Design review of a nanobody against a Microcella TraR/DksA family regulator

Target, a TraR/DksA family transcriptional regulator from Microcella: MSNERDEHGAADALARRRAEAAARVEQMRHELRAVQSARSTNSDDDEHDPEGATMSQAWSQVSGVLDSAVRELDELDTALERVATGDYGICRRCGRAIDPARLDARPGAALCIDCARLAG

Starting binder, a 120-residue nanobody: QVQLQESGGGLVQAGGSLRLSCAASGSISSFHTSDWDRQAPGKQRELVATIIGKRVIIYADSVKGRFTISRDNAKNTVYLQMNSLKPEDTAVYYCNAKVYPDDDTVQQYWGQGTQVTVSS

Folding the sequences together gives this model.
Amino acid sequence: MSNERDEHGAADALARRRAEAAARVEQMRHELRAVQSARSTNSDDDEHDPEGATMSQAWSQVSGVLDSAVRELDELDTALERVATGDYGICRRCGRAIDPARLDARPGAALCIDCARLAG
Amino acid sequence: QVQLQESGGGLVQAGGSLRLSCAASGSISSFHTSDWDRQAPGKQRELVATIIGKRVIIYADSVKGRFTISRDNAKNTVYLQMNSLKPEDTAVYYCNAKVYPDDDTVQQYWGQGTQVTVSS
């Protein structure tokens, strides 16, 4: 869509969504540091392996949420870059519009689902 | 099979510097989450530093200001720059990493460790 108002609206929606994701990242960073401090004073597991399988369930849960929030934030940054360059929502391989549902789930998508499957 | 390989460990005098590297042994997707852990003899394994996505970096309090985690996605390599080393930094250092080749898949890789010894 090349309508100026539609592009402005998409950038605004992405920017609001980015602000929310950034806030979640900061919240989860704080929580992860709190869990990290508690773990440094206590041991709760005696298993020995390189990945640190002895990490608490709290650490694993918070770090998983943080990982997801960071992935979303990075996707939204990529999407905003593409709005700025005029190629948001357009498959760079075939030139067709990327399905809106795919963009909602993966704002940073550069390829439609069909072309992404060929790449992968 | 793909493994992570740590390198750059060794013996160094207190106050010195070392740079650890962690690289995949084969072709894999770019790292998203990368961690450095360490374990000294008779001590609990502890997180040293983590980098998540393009922007979130967390350090253990004991290394803040002295250690820097970074990543080169083109080489799929994670680094740990260790400055102002102290005898209490003596440990085996481990890396691990997560990648997301697509929306529904996570792959996780572990290294075998590299020894860092800091003499007083």
């Amino acid at each position: 869509m090349s309508n100026e108002r539609d592009e402005h609206g998409a950038a605004d929606a992405l920017a609001r969504r980015r602000a929310e994701a950034a806030a979640r990242v900061e919240q989860m960073r704080h929580e992860l540091r709190a869990v990290q401090s508690a773990r440094s004073t206590n041991s709760d597991d005696d298993e020995h392996d390189p990945e640190g399988a002895t990490m608490s369930q709290a650490w694993s849960q918070v770090s998983g949420v943080l990982d997801s929030a960071v992935r979303e934030l990075d996707e939204l940054d990529t999407a905003l870059e593409r709005v700025a360059t005029g190629d948001y929502g357009i498959c760079r391989r075939c030139g067709r519009a990327i399905d809106p549902a795919r963009l909602d789930a993966r704002p940073g998508a550069a390829l439609c689902i069909d072309c992404a499957r060929l790449a992968g | 099979q793909v493994q992570l390989q740590e390198s750059g460990g060794g013996l160094v005098q207190a106050g010195g510097s070392l740079r650890l590297s962690c690289a995949a042994s084969g072709s894999i997707s770019s790292f998203h989450t990368s961690d450095w852990d360490r374990q000294a003899p008779g001590k609990q394994r502890e997180l040293v530093a983590t980098i998540i996505g393009k922007r979130v970096i967390i350090y253990a309090d004991s290394v803040k200001g002295r250690f820097t985690i970074s990543r080169d996605n083109a080489k799929n390599t994670v680094y740990l720059q260790m400055n102002s080393l102290k005898p209490e930094d003596t440990a085996v250092y481990y890396c691990n990493a997560k990648v997301y080749p697509d929306d529904d898949t996570v792959q996780q890789y572990w290294g075998q460790g590299t020894q860092v010894t800091v003499s007083s």

The site was mostly helical. Its center combined the target's acidic Asp67, Asp74 and Asp77 with nonpolar Leu66, Val70 and Leu73, and arginines such as Arg29, Arg71 and Arg106 lay around it. The binder's CDR1 and CDR3 met at target Asp67, while CDR2 ran across Val70 toward Asp74. Residues are numbered sequentially along each chain, not by an antibody scheme.

All structures and outcomes here were computed, and none came from an assay. Each round applied replacements to the incumbent, the best binder so far, and was compared with it.

The predicted result of H32N+K54R in round 1 was a setback. Binder His32 in CDR1 had hydrogen-bonded to target Asp67 and lain against Val70 and Arg71, while binder Lys54 in CDR2 touched target Asp74. The variant could not be placed reliably, so its contacts were unknown, and the starting design stayed.

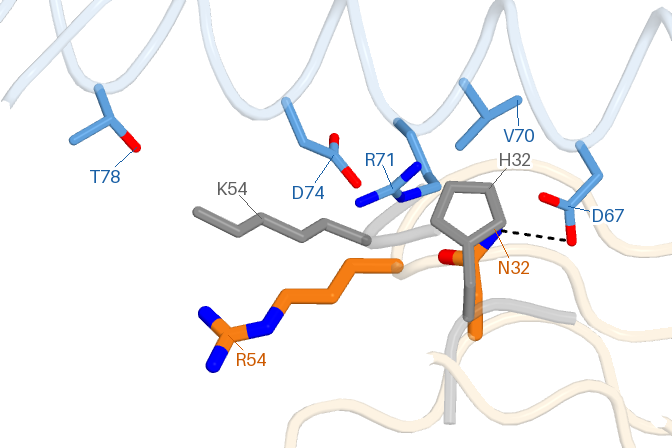
H32N+K54R near target Asp67, Val70, Arg71, Asp74 and Thr78, with old side chains gray, new ones orange and target residues blue. These views use one predicted model apiece and draw its polar contacts as dashes; the discussion ignores those that don't recur across predictions.

With R55H+I58L in round 2, the binder's engagement was expected to be impaired. In CDR2, Arg55 had formed salt bridges with target Asp74 and Asp77, and Ile58 had rested on target Leu32. Histidine is shorter and mostly neutral, so it may have served those acids less well, but no dependable complex emerged to show it.

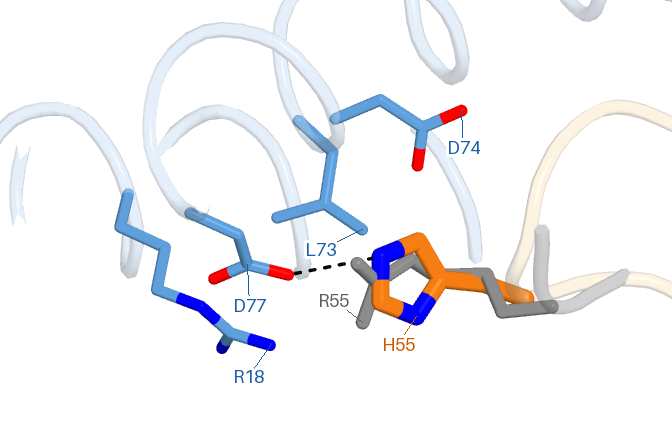
R55H beside target Arg18, Leu73, Asp74 and Asp77.

In the I52L+D103E variant of round 3, the modelled hold on the target was weaker. Binder Ile52 in CDR2 had covered target Leu66 and Val70, and binder Asp103 in CDR3 had paired with target Arg106. Both replacements preserved the chemistry, yet the binding position became uncertain, and the contacts offered no explanation.

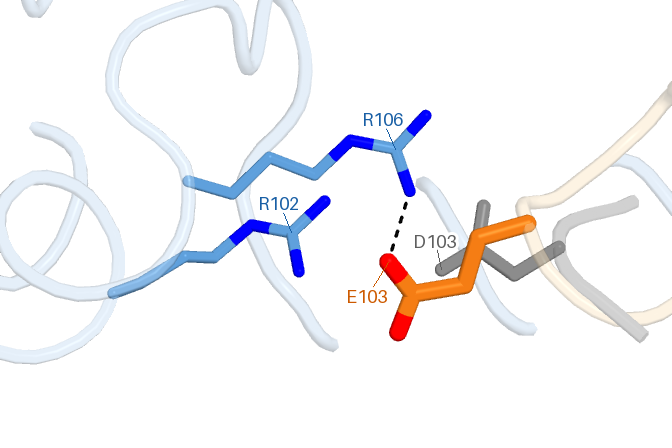
D103E beside target Arg102 and Arg106.

The computed effect of H32A+R55F in round 4 was strongly negative. Binder Ala32 and Phe55 lacked the polar groups their predecessors had offered to target Asp67, Asp74 and Asp77. That plausibly left the acids poorly partnered, although the variant had no trustworthy placement.

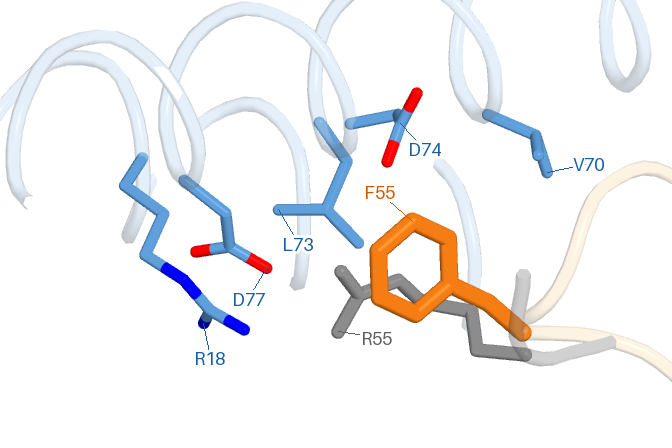
R55F beside target Arg18, Val70, Leu73, Asp74 and Asp77.

For T33R+K54R in round 5, predicted binding improved. Binder Thr33 in CDR1 had only grazed target Asp67, whereas Arg33 formed a salt bridge with it. Binder Arg54 kept the backbone hydrogen bond to target Asp74 and added bonds to that residue's backbone and to Thr78. Target Asp67 also gained a backbone bond with binder His32 but lost contact with binder Tyr100. Arginine's reach and multiple donors probably suited this acidic face, though neither replacement was isolated. The variant became the incumbent.

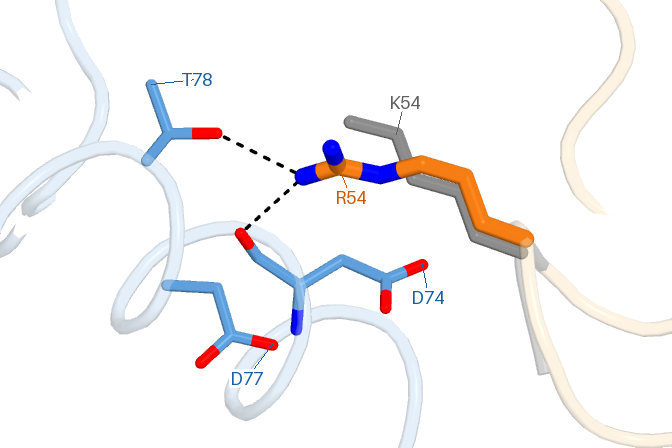
K54R beside target Asp74, Asp77 and Thr78.

Against the target, the G53D+D102E form in round 6 was predicted to perform worse than the incumbent. Both original residues had made only marginal contact. Binder Glu102 in CDR3 gained backbone hydrogen bonds with target Arg102 and Arg106 and touched Leu111 and Ala116, but binder Asp53 in CDR2 put a negative charge near target Asp74. Repulsion there may explain why binder Arg54 lost hydrogen bonds and binder Arg33 lost its salt bridge.

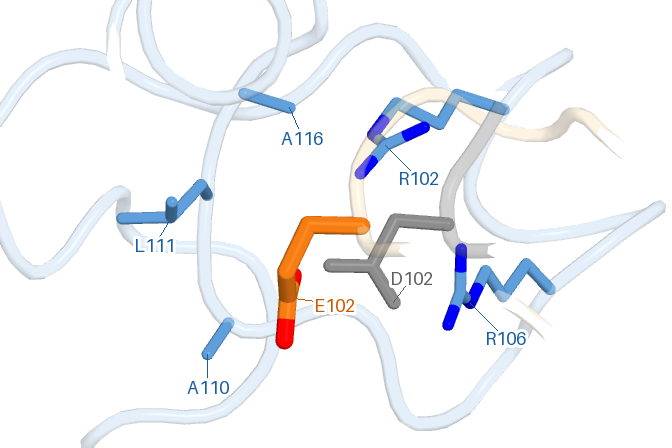
D102E beside target Arg102, Arg106, Ala110, Leu111 and Ala116.

R33E+D103E in round 7 amounted to a large predicted setback. No reliable complex was obtained. Binder Asp103 had by then been only lightly engaged, so the likelier cause was the charge reversal at binder position 33, which had been paired with target Asp67.

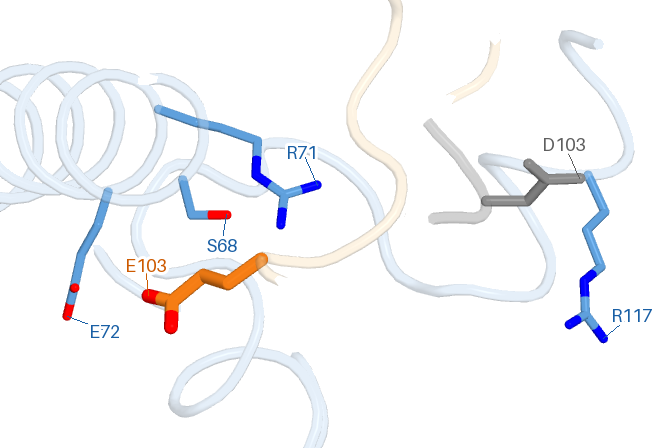
D103E near target Ser68, Arg71, Glu72 and Arg117, with the variant laid onto the earlier design's pose.

When the binder took on V56Y+D102Y in round 8, its computed engagement was impaired. Binder Tyr56 in CDR2 extended valine's contact with target Val70 to Val25 and Arg29, and binder Tyr102 reached target Gly120. Binder Arg55, however, came off target Leu73. The added bulk may have disturbed the seating of CDR2, and the variant was dropped.

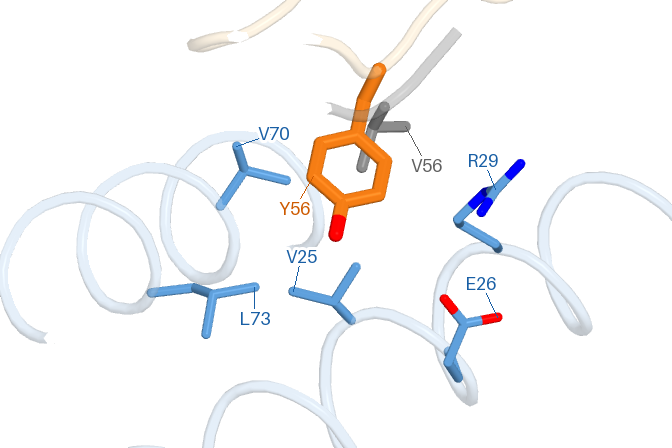
V56Y beside target Val25, Glu26, Arg29, Val70 and Leu73.

In round 9, K98P+P101D left the predicted hold much weaker. In CDR3, Lys98 had formed a salt bridge with target Asp67, and the Pro101 backbone had bonded to target Arg106. Losing the charge or reshaping the loop by moving a proline could each have been responsible, but the modelled complex was too uncertain to tell.

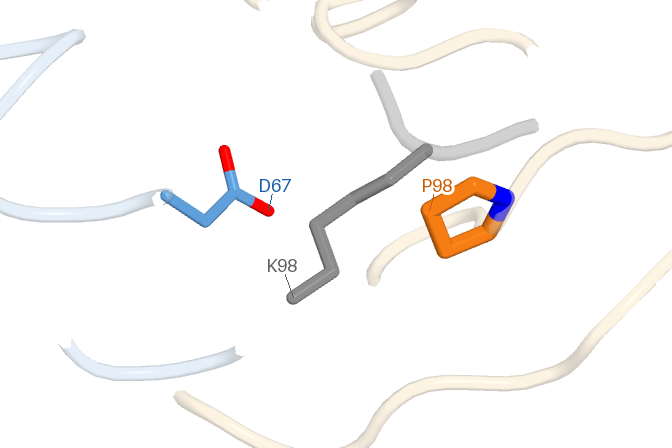
K98P beside target Asp67.

The modelled effect of R33T+R55H in round 10 was negative. Binder Thr33 hydrogen-bonded to target Asp67, and binder His55 bonded to target Asp74 and Asp77 while staying on Leu73. At target Asp67, binder Tyr100 regained a bond and binder His32 lost one. Both replaced positions thus kept their acidic partners, but the exchange of salt bridges for neutral hydrogen bonds apparently cost something.

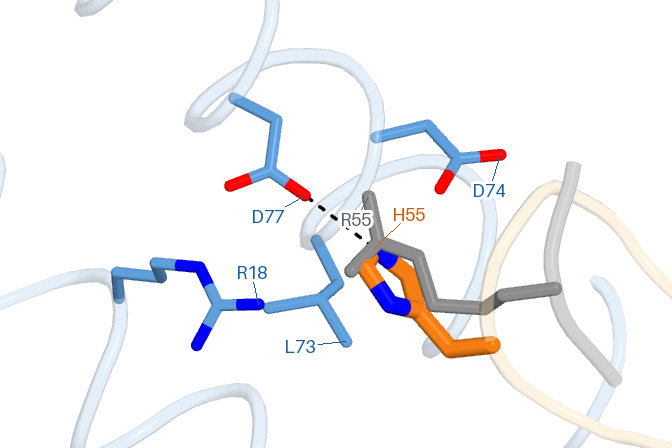
R55H beside target Arg18, Leu73, Asp74 and Asp77.

With H32W+I52F in round 11, predicted binding held steady. Binder Trp32 gave up histidine's bond to the backbone of target Asp67 and its contact with Val70, lying instead against Arg71 and Asp74. Binder Phe52 kept isoleucine's contacts and added target Ser63. Both positions appeared to have room for large rings, but without a net gain the incumbent stayed.

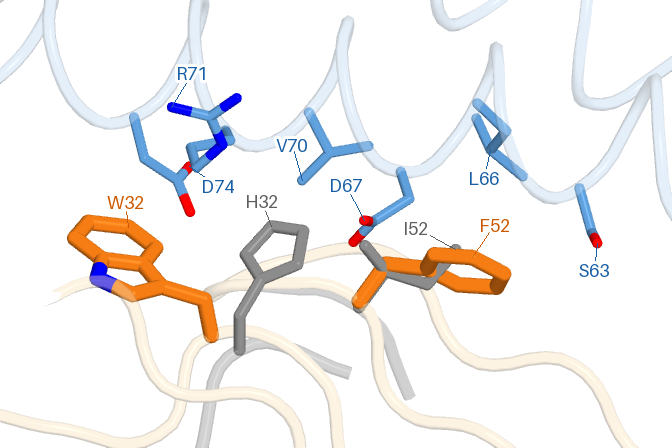
H32W+I52F beside target Ser63, Leu66, Asp67, Val70, Arg71 and Asp74.

The G53N+R55N form in round 12 was computed to perform far worse than the incumbent, and its position on the target was unresolved. Binder Asn55 was probably too short to span target Leu73, Asp74 and Asp77 as arginine had. Replacing binder Gly53, close to target Val70 and Asp74, may also have crowded the interface or strained the loop.

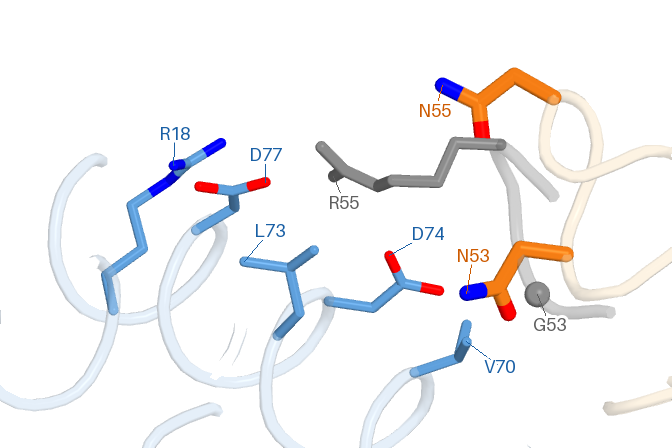
G53N+R55N near target Arg18, Val70, Leu73, Asp74 and Asp77, with the variant laid onto the earlier design's pose.

The prediction for H32L+R55L in round 13 was a large setback, again without a credible complex. The leucines removed the side chains that had bonded to the backbone of target Asp67 and bridged to target Asp74 and Asp77. This round alone could not separate the two losses.

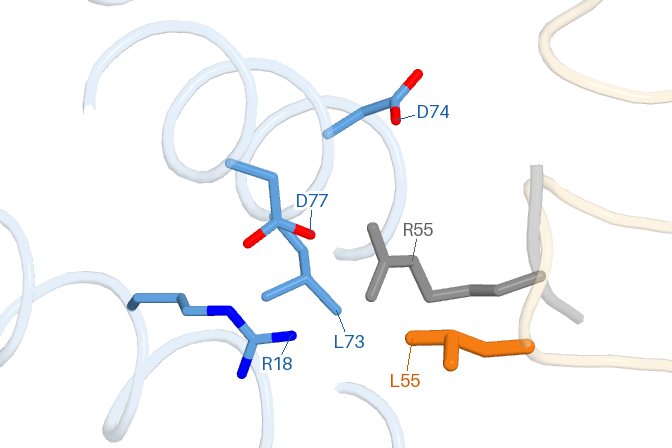
R55L beside target Arg18, Leu73, Asp74 and Asp77.

Once the binder carried S30R+R55Y in round 14, its engagement was expected to be enhanced. Binder Tyr55 gave up arginine's salt bridges but lay across target Val70, Leu73 and Asp74 and hydrogen-bonded to Asp77. It also removed a positive charge from near target Arg18. Binder Val56 gained target Leu66, while binder Arg54 lost contacts with target Asp74 and Thr78. A ring tipped with a hydroxyl seemed well matched to a nonpolar patch ending in an acid. Binder position 30 in CDR1 had no consistent contact before or after, though an indirect contribution remained possible. Both replacements were carried forward.

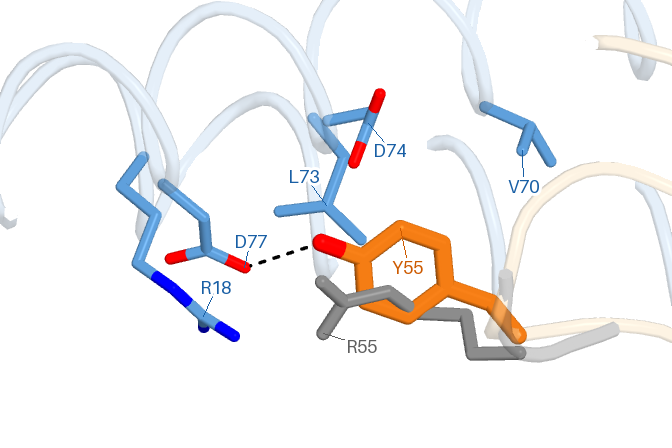
R55Y beside target Arg18, Val70, Leu73, Asp74 and Asp77.

In the R33T+Y55H variant of round 15, the computed hold was much weaker, and no convincing placement was found. Binder Arg33 had been hydrogen-bonding to target Ser63, and binder Tyr55 had stretched from target Val70 to Asp77. As in round 10, threonine and histidine at these positions may have been too short to do the same work.

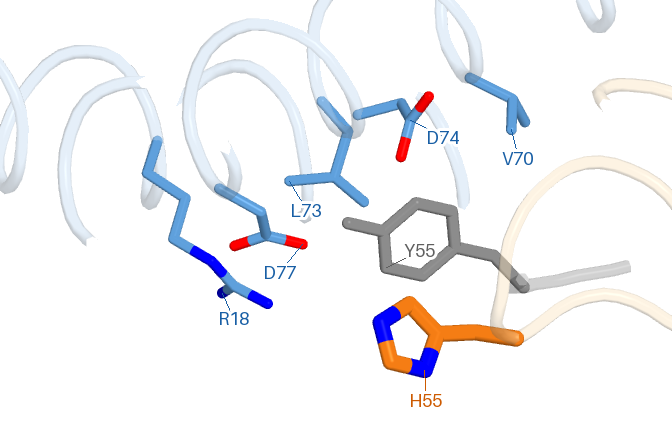
Y55H beside target Arg18, Val70, Leu73, Asp74 and Asp77.

The predicted effect of H32L+I52V in round 16 was positive. Binder Leu32 stayed against target Asp67 and Arg71 but lost histidine's hydrogen bond and its contact with Val70. Binder Val52 kept target Val70 and released Leu66. Elsewhere, binder Arg30 bonded to target Thr78, and binder Asp104 switched its salt bridge from target Arg102 to Arg71. Since the replaced residues themselves lost contacts, the benefit may have come from a shift in how the loops sat. This variant became the incumbent, and its tolerance of binder Leu32 suggested that R55L had been the larger problem in round 13.

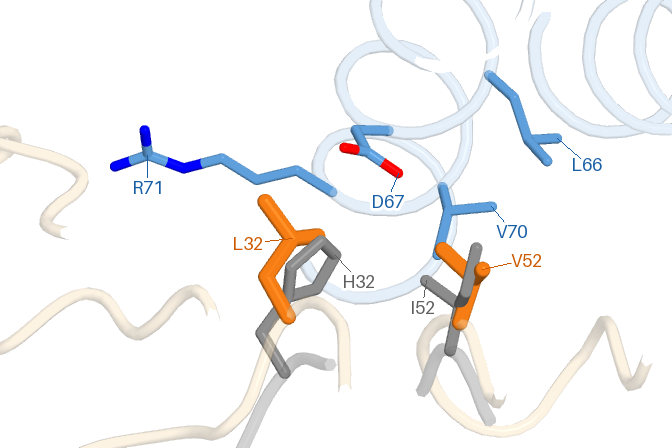
H32L+I52V beside target Leu66, Asp67, Val70 and Arg71.

For Y55E+I58V in round 17, modelled binding deteriorated sharply. Binder Val58 still touched target Leu32, but binder Glu55 kept none of tyrosine's contacts, which by then included backbone hydrogen bonds with target Arg29 and Leu73. Binder Tyr59 also lost its backbone bond to target Gln36. Glutamate was probably repelled by target Asp74 and Asp77 and could not cover the nonpolar patch.

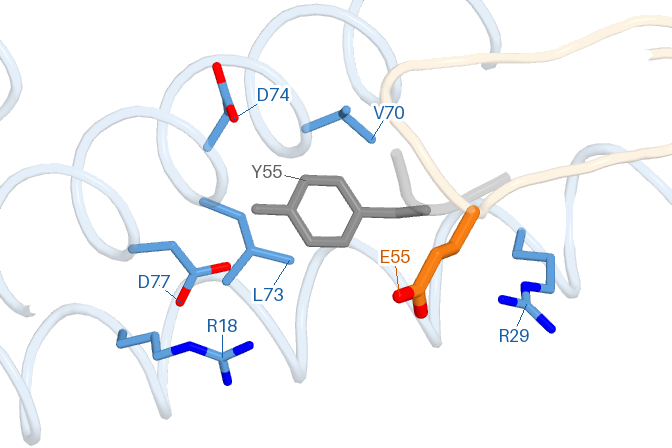
Y55E beside target Arg18, Arg29, Val70, Leu73, Asp74 and Asp77.

The I58F+D104Q form in round 18 was predicted to be on a par with the incumbent. Binder Phe58 spread from target Leu32 onto target Arg29 and Arg33. Binder Gln104 in CDR3 lost aspartate's salt bridges with target Arg71 and Arg106, and binder Arg30 came near the like-charged Arg106. Extra packing may have offset the poorer charge pairing. Neither replacement was kept.

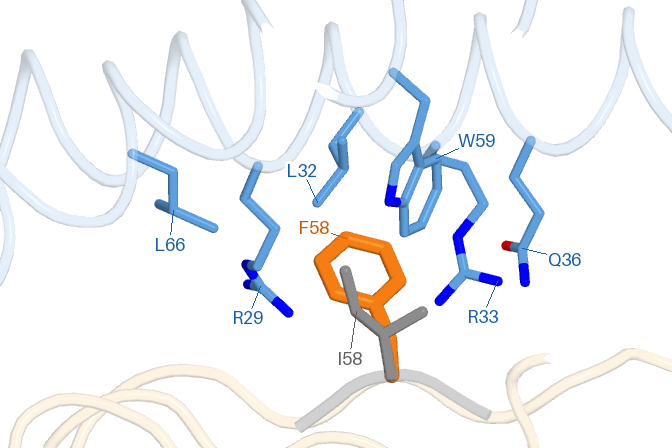
I58F beside target Arg29, Leu32, Arg33, Gln36, Trp59 and Leu66.

R33T+V52I in round 19 gave a large computed setback. Binder Ile52 regained target Leu66, but binder Thr33 offered only a hydrogen bond to target Asp67, where arginine had made a salt bridge and also bonded to Ser63. Every variant that gave up binder Arg33 had fared worse, which pointed to that loss, although undoing I52V may have contributed too.

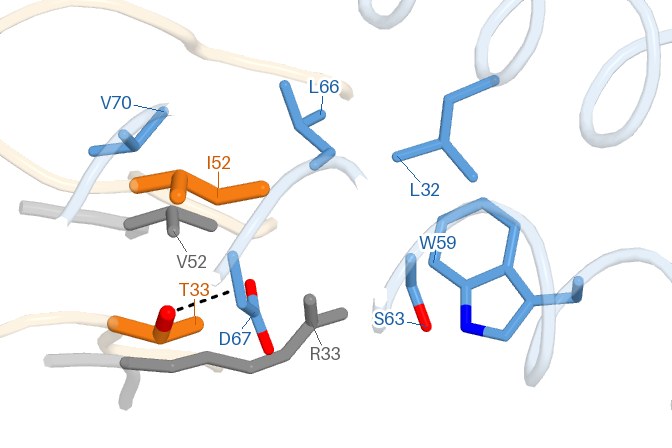
R33T+V52I beside target Leu32, Trp59, Ser63, Leu66, Asp67 and Val70.

The best design overall was that of round 16, carrying S30R+H32L+T33R+I52V+K54R+R55Y. It was predicted to bind far better than the start, with moderate confidence in its modelled interface.

Its sequence: QVQLQESGGGLVQAGGSLRLSCAASGSISRFLRSDWDRQAPGKQRELVATIVGRYVIIYADSVKGRFTISRDNAKNTVYLQMNSLKPEDTAVYYCNAKVYPDDDTVQQYWGQGTQVTVSS

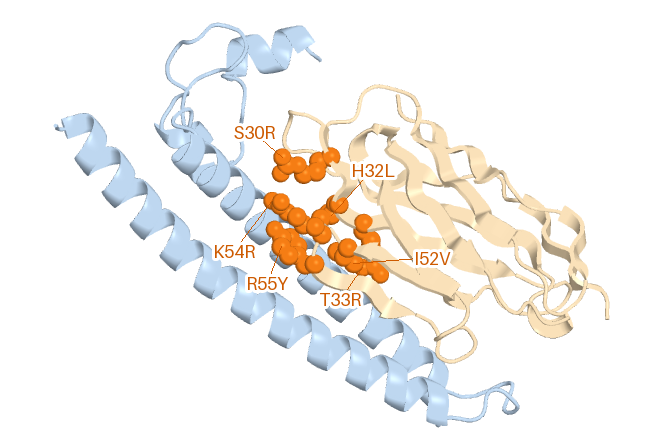
The whole final complex, with the target pale blue, the binder pale orange and the side chains that differ from the start as orange spheres.

The predictions favored long, positively charged side chains facing the target's acids. In the best design, binder Arg33 and Lys98 paired with target Asp67, binder Arg30 with target Asp74, and binder Arg54 with target Asp74 and Glu81. At binder position 55 they favored tyrosine, which covered target Val70 and Leu73 while bonding to Asp77. Arginine was workable there, whereas variants with histidine, phenylalanine, asparagine, leucine or glutamate all lost ground. Replacements always came in pairs, so these preferences remained inferences.

Around that core, the models favored modest nonpolar residues at binder positions 32, 52 and 56 along the target helix bearing Val70, with binder Ile58 on target Leu32 and framework Leu47 on target Trp59. Larger rings at binder positions 32, 52 and 58 were tolerated without net gain. Negative charge fitted at binder Asp104, facing target Arg71 and Arg106. The predictions argued against acids at binder positions 33, 53 and 55, against shortening binder Arg33, and more tentatively against replacing binder Gly53 or rearranging the prolines of CDR3.